Q: The target is a MobA-like NTP transferase domain-containing protein from Verrucomicrobiae: MPILLPPTQELERPTAIHLLAGGQSRRMGQNKADLMLGPLPLAQWSLRSAESLNQGEVTMVQEDRRSGQGPLAGMETAMLATPARIHLFLTCDMPFVSSRTMGDLMSVSSQHQRIACMQSRGYMGFPMAVPHSTLSRIGDLLDARQHRVQSLLSVPSTLCFAWQEEDAAEAWNINTPEDLAIARECIERDGSVAPLIDRQKPLSCVQGNLS

The starting design is a 64-residue minibinder: MIDEKEVKKDLKALYSEYLSSALAVKKLFKKSGGSKKSFKKAMKTAEKKYKRRVKEYLKEKKSQ

Here is the predicted structure of the unmutated complex.
């Protein structure tokens, strides 16, 4: 790896938010990020919520240094391009993740200096917040050809949180045309886009020890 | 010979996915105040996806 990592004390940017929109998001002859959900491309739903936080730079990551090696490669690319103490990763698949959830994950990750991620149906995944020091672990995994997000997350130090019932809409994952059709129906109201209501309760930790 | 325990586990996971989708649809419509007609259409599409996924899964397992 020819890139030198800056020391942690030199990372003046407290947070950076990244939308992963690279290779795996391509479906139906088009980039999934560009598919329309009401008046906005799919990617813009997540970006709008992230931008409303006013907590660091928000970027879209469409290419990676390790071409075709999955989400970990996109994360590596993003962290190298925009160094920050804490990185939040979003995907286009989950357009309804709230700014409150995003902020909570970054706060917990920063406070404990540990990965903080959401879990859906028993699988840890996105959205997730990671300390910048995680970059070396991601690089090691990719060098060892371990491309699965689970390889990064399946360690005792990972803080994992479950979606509460009132927040089930945020966990909506768009993987098929039916998923998108359902989402389109849910947000349409007489030619307008329905407002989304933020979560009111703290995240519920299901893995990891919080003190 | 098909592993019945593994198939039962996988079918439960597909059903759980459907239940999660149904809950998400209900919550979105409650928050948005969407029409009853749109709600029923969304729920029907979620059920159709579930049935399609079950059929595809069973076909795949028979071809193994």
């Amino acid at each position: 790896m020819p890139i030198l990592l800056p020391p942690t004390q030199e990372l003046e940017r407290p947070t950076a938010i990244h939308l992963l929109a690279g290779g795996q998001s391509r479906r139906m002859g088009q980039n999934k990020a560009d598919l329309m959900l009401g008046p906005l491309p799919l990617a813009q739903w997540s970006l709008r919520s992230a931008e409303s936080l006013n907590q660091g730079e928000v970027t879209m990551v469409q290419e990676d240094r390790r071409s075709g090696q999955g989400p970990l490669a996109g994360m590596e690319t993003a962290m190298l391009a925009t160094p920050a103490r804490i990185h939040l990763f979003l995907t286009c698949d989950m357009p309804f993740v709230s700014s409150r959830t995003m902020g909570d994950l970054m706060s917990v990750s920063s406070q404990h200096q540990r990965i903080a991620c959401m879990q859906s149906r028993g699988y840890m995944g996105f959205p997730m917040a990671v300390p910048h020091s995680t970059l070396s672990r991601i690089g090691d995994l990719l060098d060892a050809r371990q491309h699965r997000v689970q390889s990064l997350l399946s360690v005792p130090s990972t803080l994992c949180f479950a979606w509460q019932e009132e927040d089930a809409a945020e966990a909506w994952n768009i993987n098929t045309p039916e998923d998108l059709a359902i989402a389109r129906e849910c947000i349409e109201r007489d030619g307008s886009v329905a407002p989304l209501i933020d979560r009111q309760k703290p995240l519920s930790c299901v893995q990891g020890n919080l003190s | 010979m098909i592993d019945e325990k593994e198939v039962k586990k996988d079918l439960k996971a597909l059903y759980s996915e459907y239940l999660s989708s149904a809950l998400a649809v209900k919550k979105l419509f409650k928050k948005s105040g969407g029409s009853k007609k749109s709600f029923k259409k969304a729920m029907k599409t979620a059920e159709k996806k579930y049935k399609r996924r079950v059929k595809e899964y069973l076909k795949e397992k028979k071809s193994q």

How does it sit?

A: Two helices meet the target. On the first, binder Ser21, Ala24, Val25, Leu28 and Phe29 cover a largely nonpolar patch of target Phe96, Ala169, Trp172 and Cys186. On the second, binder Lys41, Lys49 and Arg52 form salt bridges with target Glu185, Asp179 and Glu178, respectively. None of these binders has been made or tested, so every structure and outcome is a prediction.

Q: Binder Ser21 rests against target Trp172. Would S21Q leave binding unaffected?

A: No, binding is predicted to rise. Gln21 keeps that contact and adds a hydrogen bond to target Asp179, probably thanks to its longer reach. This mutant becomes the baseline, the best design so far, on which further edits build.

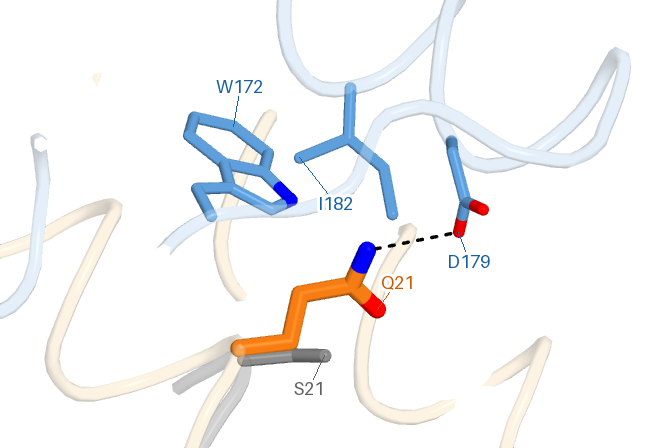
S21Q beside target Trp172, Asp179 and Ile182, with the old side chain gray, the new one orange and target residues blue. Dashes in these pictures mark polar contacts in a single prediction; the discussion ignores those that don't recur across predictions.

Q: Binder Ala24 lies against target Ala168 and Trp172, while Lys31 grazes target Pro195, Ile197 and Asp198. After A24E/K31F, how well does it bind?

A: Probably far less well, and no reliable binding pose emerges. A charged glutamate may not fit alanine's snug site, but the bulky phenylalanine could also be responsible.

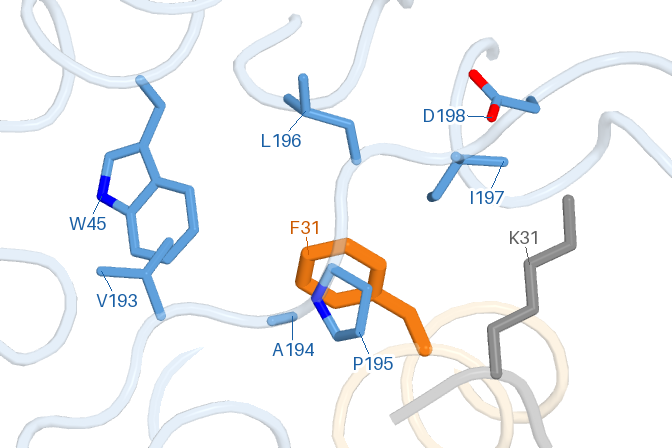
K31F laid onto the baseline pose, near target Pro195, Ile197 and Asp198.

Q: Binder Lys41 forms a salt bridge with target Glu185. Is K41R expected to increase affinity?

A: No, little change is expected. Arginine makes the same bridge, so either positive side chain seems to serve. The baseline keeps lysine.

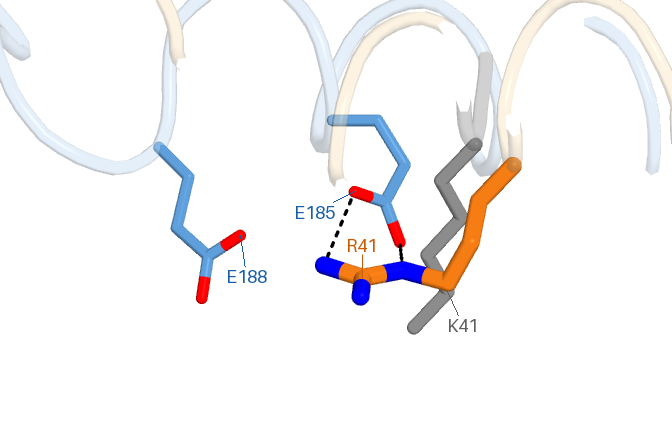
K41R beside target Glu185 and Glu188.

Q: Binder Ser20 skims target Arg121, and Phe29 sits against target Cys186. Does S20T/F29M bind less well than the baseline?

A: No, about as well in the model, though the pose shifts. Thr20 meets target Trp163, and Met29 still covers Cys186. The binder gains contacts with target Gly122 and Tyr123 but loses others, including Gln21's hydrogen bond. These may cancel out, and neither edit is kept.

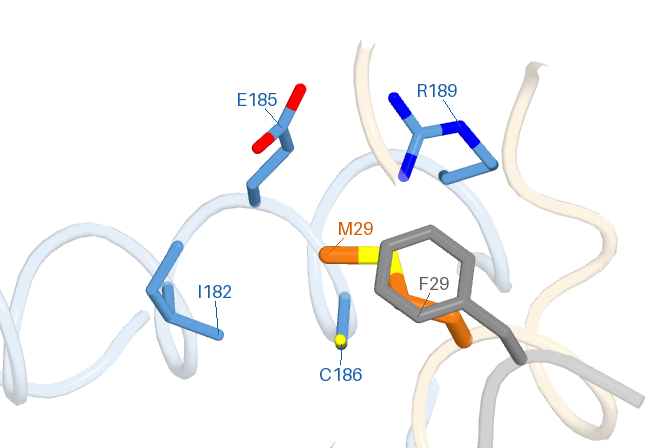
F29M near target Ile182, Glu185 and Cys186, with the old binder laid onto the new pose.

Q: Binder Ser32 only brushes target Cys186 and Pro195 in the baseline. Is the S32A mutant a better binder?

A: No, they are predicted to be on par. Alanine lightly touches target Cys186 and Leu196, suggesting that the hydroxyl adds little here. Serine stays.

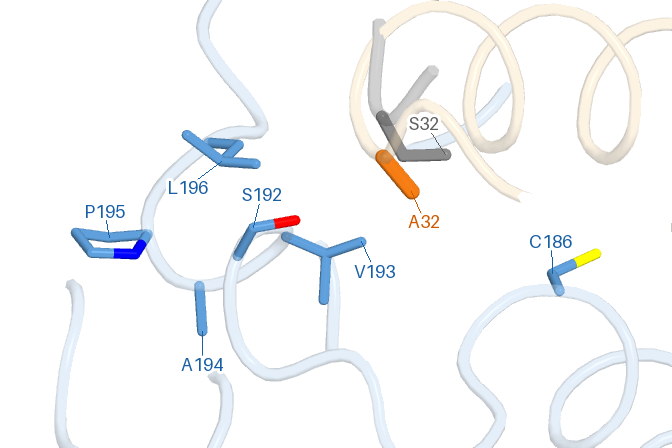
S32A near target Cys186, Pro195 and Leu196.

Q: Binder Leu28 nestles among target Phe96, Ala169, Trp172 and Cys186, while Ala42 just reaches target Ile182, Glu185 and Cys186. Would L28I/A42I leave binding unaffected?

A: No, predicted binding drops. Ile42 presses against Glu185 and Cys186, but Ile28 loses Cys186. Isoleucine branches closer to the backbone and may fill this pocket less well, although crowding at position 42 could also contribute.

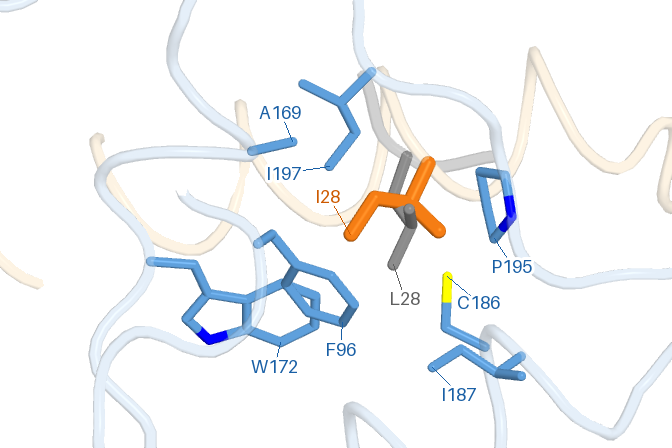
L28I among target Phe96, Ala169, Trp172 and Cys186.

Q: Binder Gln21 touches target Trp172 and hydrogen-bonds to Asp179, and binder Leu23 lies on target Glu165 and Ala168. How well does Q21E/L23R bind?

A: Probably less well. Glu21 gains a salt bridge with target Arg121 but brings its negative charge close to Asp179, while Arg23 finds no lasting contact. Repulsion, lost packing or both could outweigh the new bridge.

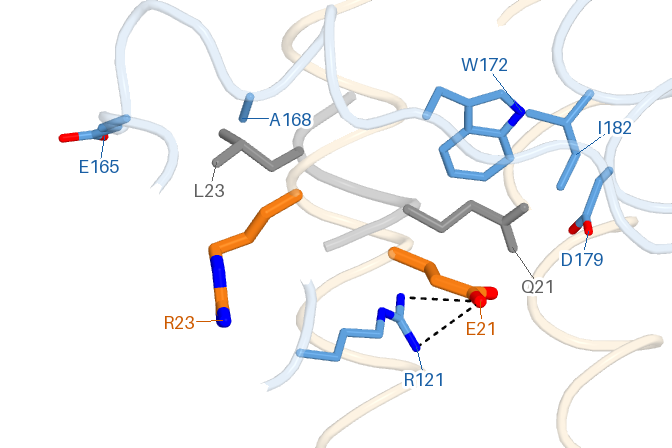
Q21E/L23R near target Arg121, Glu165, Ala168, Trp172 and Asp179.

Q: Binder Phe29 covers target Cys186. Is F29K expected to increase affinity?

A: No, a large decrease is expected, with no dependable pose. Since methionine was tolerated in S20T/F29M, the site probably needs a nonpolar side chain more than a ring, and burying lysine's charge would be costly.

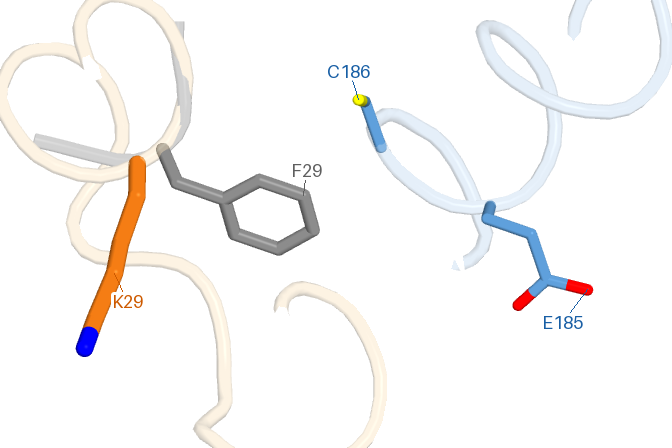
F29K laid onto the baseline pose, beside target Glu185 and Cys186.

Q: Binder Gln21 contacts target Trp172 and Asp179, and Ser38 makes faint contact with target Glu185. Does Q21M/S38K bind less well?

A: No, it is predicted to bind about as well. Met21 gives up the hydrogen bond but lies against target Trp172 and Ile182, and Lys38 forms a salt bridge with target Glu188. Either might make up for the lost bond. The baseline is unchanged.

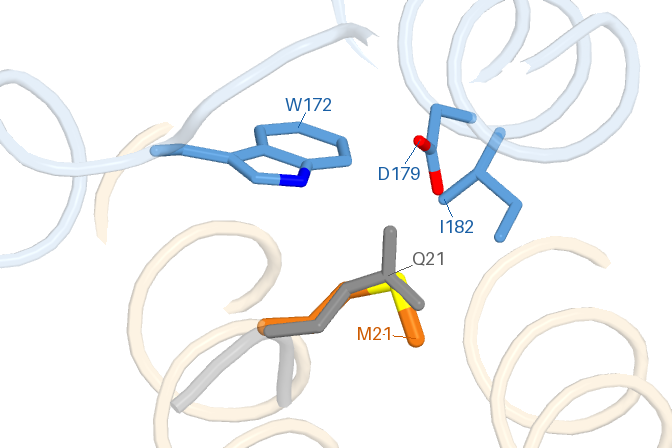
Q21M beside target Trp172, Asp179 and Ile182.

Q: Binder Lys41 pairs with target Glu185, and Thr45 touches target Ile182. Is K41R/T45L a better binder than the baseline?

A: Yes, it is predicted to be better. Arg41 keeps the salt bridge, and Leu45 spans target Ala181 and Ile182. Because K41R alone changed little, the gain probably comes from leucine covering more nonpolar surface. Both edits join the baseline.

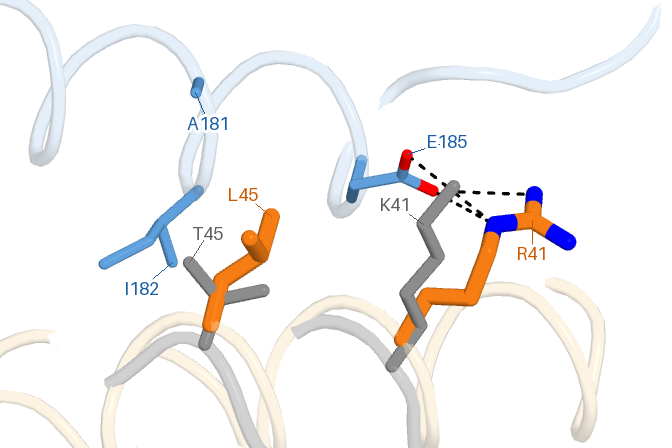
K41R/T45L beside target Ala181, Ile182 and Glu185.

Q: Binder Lys49 and Arg52 form salt bridges with target Asp179 and Glu178. Would K49E/R52Q leave binding unaffected?

A: No, predicted binding falls steeply, and the pose becomes uncertain. The edits remove the positive charges facing this acidic patch and introduce a negative one, likely turning attraction into repulsion. Their separate effects are unknown.

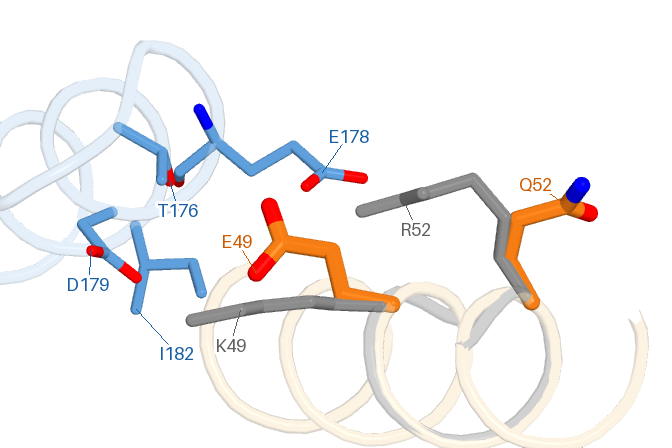
K49E/R52Q laid onto the baseline pose, near target Glu178 and Asp179.

Q: Binder Ala24 sits against target Ala168 and Trp172, and Lys31 grazes target Ile197. How well does A24S/K31E bind?

A: Probably about as well as before. Ser24 stays against Trp172 and hydrogen-bonds to the backbone of Ala168, while Glu31 leans on Ile197. Serine is presumably small enough to fit, and position 31 seems not to need a positive charge. Neither edit is carried forward.

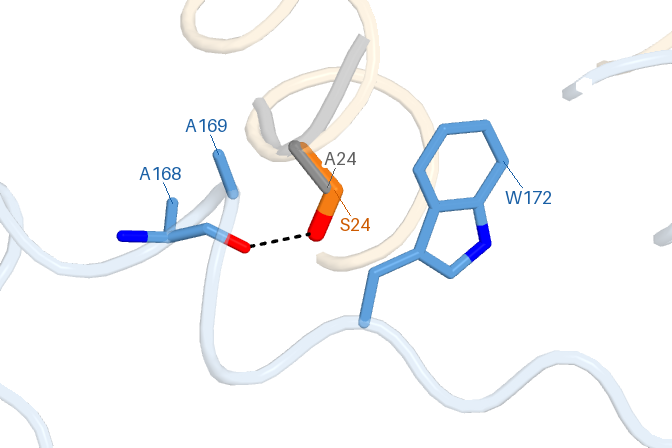
A24S beside target Ala168, Ala169 and Trp172.

Q: Binder Gly34, in the loop between the helices, hardly touches target Arg189. Is G34P expected to increase affinity?

A: No, a decrease is expected. Pro34 makes no persistent contact, but losing so faint a touch explains little. Proline's rigid backbone may disturb a turn that glycine accommodates.

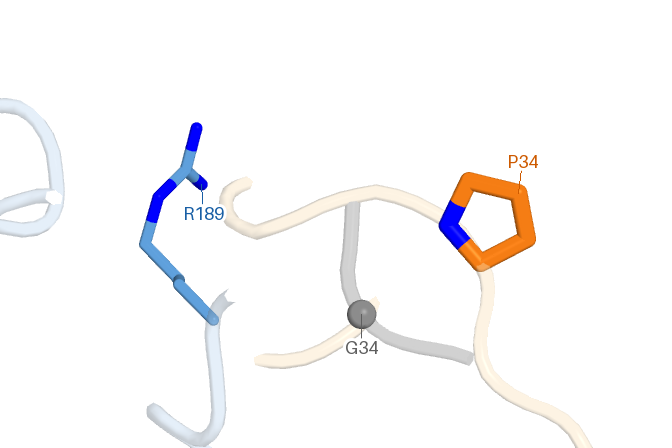
G34P near target Arg189.

Q: Binder Phe29 rests on target Glu185 and Cys186, and Leu45 on target Ala181 and Ile182. Does F29Y/L45R bind less well?

A: Yes, less well, according to the prediction. Arg45 keeps leucine's contacts and adds a salt bridge with Glu185, and further bridges appear elsewhere, but Tyr29 loses steady contact with the target. Its hydroxyl may suit the nonpolar site poorly, though arginine could share the blame.

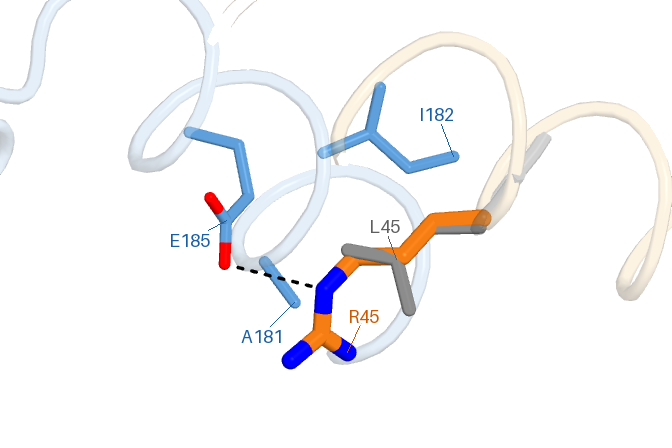
L45R beside target Ala181, Ile182 and Glu185.

Q: Binder Ala13 has no stable target contact, and Lys27 lies against target Glu166. Is A13D/K27I a better binder?

A: Yes, the model favors it. Asp13 engages target Arg121 through a salt bridge and a backbone hydrogen bond, while Ile27 settles on target Ala169. Binder Ala24 also reaches Ala169, and Ser32 hydrogen-bonds to the backbone of target Cys186, although Val25 leaves target Trp172. Charge pairing and nonpolar packing may each help, and both edits enter the baseline.

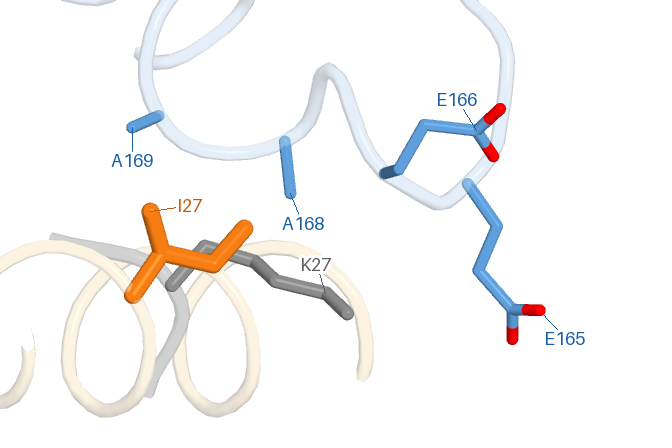
K27I near target Glu165, Glu166, Ala168 and Ala169.

Q: Binder Glu17 forms a salt bridge with target Arg121, while Arg53 has no regular partner on the target. Would E17D/R53L leave binding unaffected?

A: Yes, essentially unaffected in the prediction. The shorter Asp17 still pairs with Arg121, and Leu53 stays clear of the target, so the interface seems much the same. Neither edit is kept.

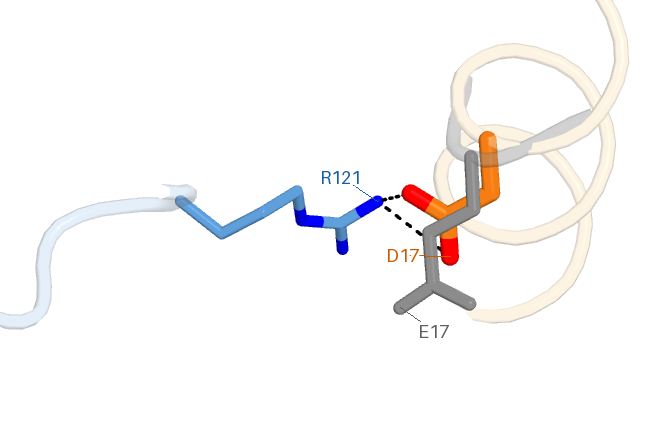
E17D beside target Arg121.

Q: Binder Val25 touches target Cys186, and Lys31 lies along target Ile197. How well does V25I/K31A bind?

A: Probably about as well as before. Ile25 adds contact with target Ile182, while Ala31 loses Ile197 and only brushes target Pro195. The changes may offset each other, or both may matter little. The baseline stands.

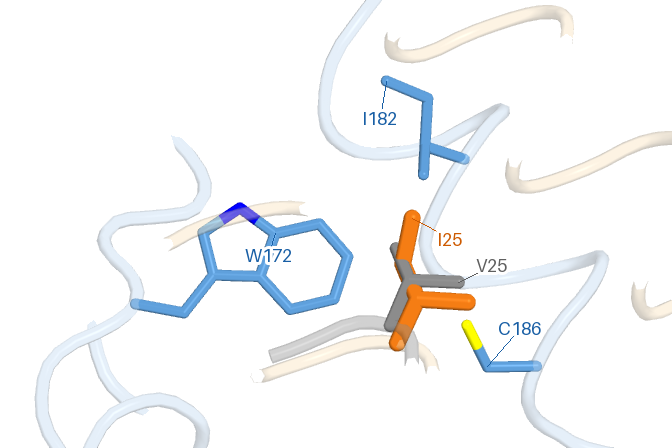
V25I near target Trp172, Ile182 and Cys186.

Q: Which design is best overall?

A: The one carrying A13D/S21Q/K27I/K41R/T45L. It has a confidently modelled interface and is predicted to bind far better than the start: MIDEKEVKKDLKDLYSEYLSQALAVKILFKKSGGSKKSFKRAMKLAEKKYKRRVKEYLKEKKSQ

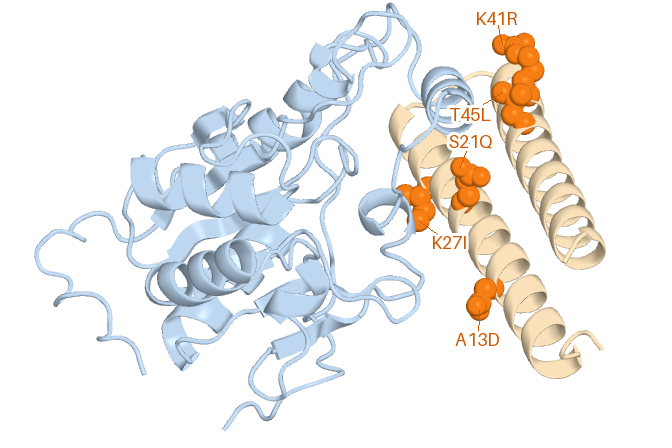
The final complex, with the target pale blue, the binder pale orange and side chains that differ from the start shown as orange spheres.

Q: What does this target want from a binder?

A: The predictions favor a nonpolar center flanked by complementary charges. In the center, binder Leu28 fills the pocket of target Phe96, Ala169, Trp172 and Cys186, with a small alanine or serine at binder position 24, valine or isoleucine at 25, and phenylalanine or perhaps methionine at 29. Binder Leu45 covers target Ala181 and Ile182, and binder Leu23 and Ile27 extend the packing to target Ala168 and Ala169. Binder position 21 suits a long, uncharged side chain against target Trp172, such as glutamine, which also reaches Asp179.

At the edges, the predictions favor acidic binder residues at 13 and 17 facing target Arg121, and basic ones at 41, 49 and 52 facing target Glu185, Asp179 and Glu178.

They argue against lysine at binder position 29, proline at 34, and giving up the positive charges at 49 and 52 together. Glutamate at 21 or 24, arginine at 23 or 45, isoleucine at 28 or 42, tyrosine at 29 and phenylalanine at 31 are also suspect, though each appears only in a paired edit. Extra salt bridges do not ensure better predicted binding, particularly when nonpolar packing is lost.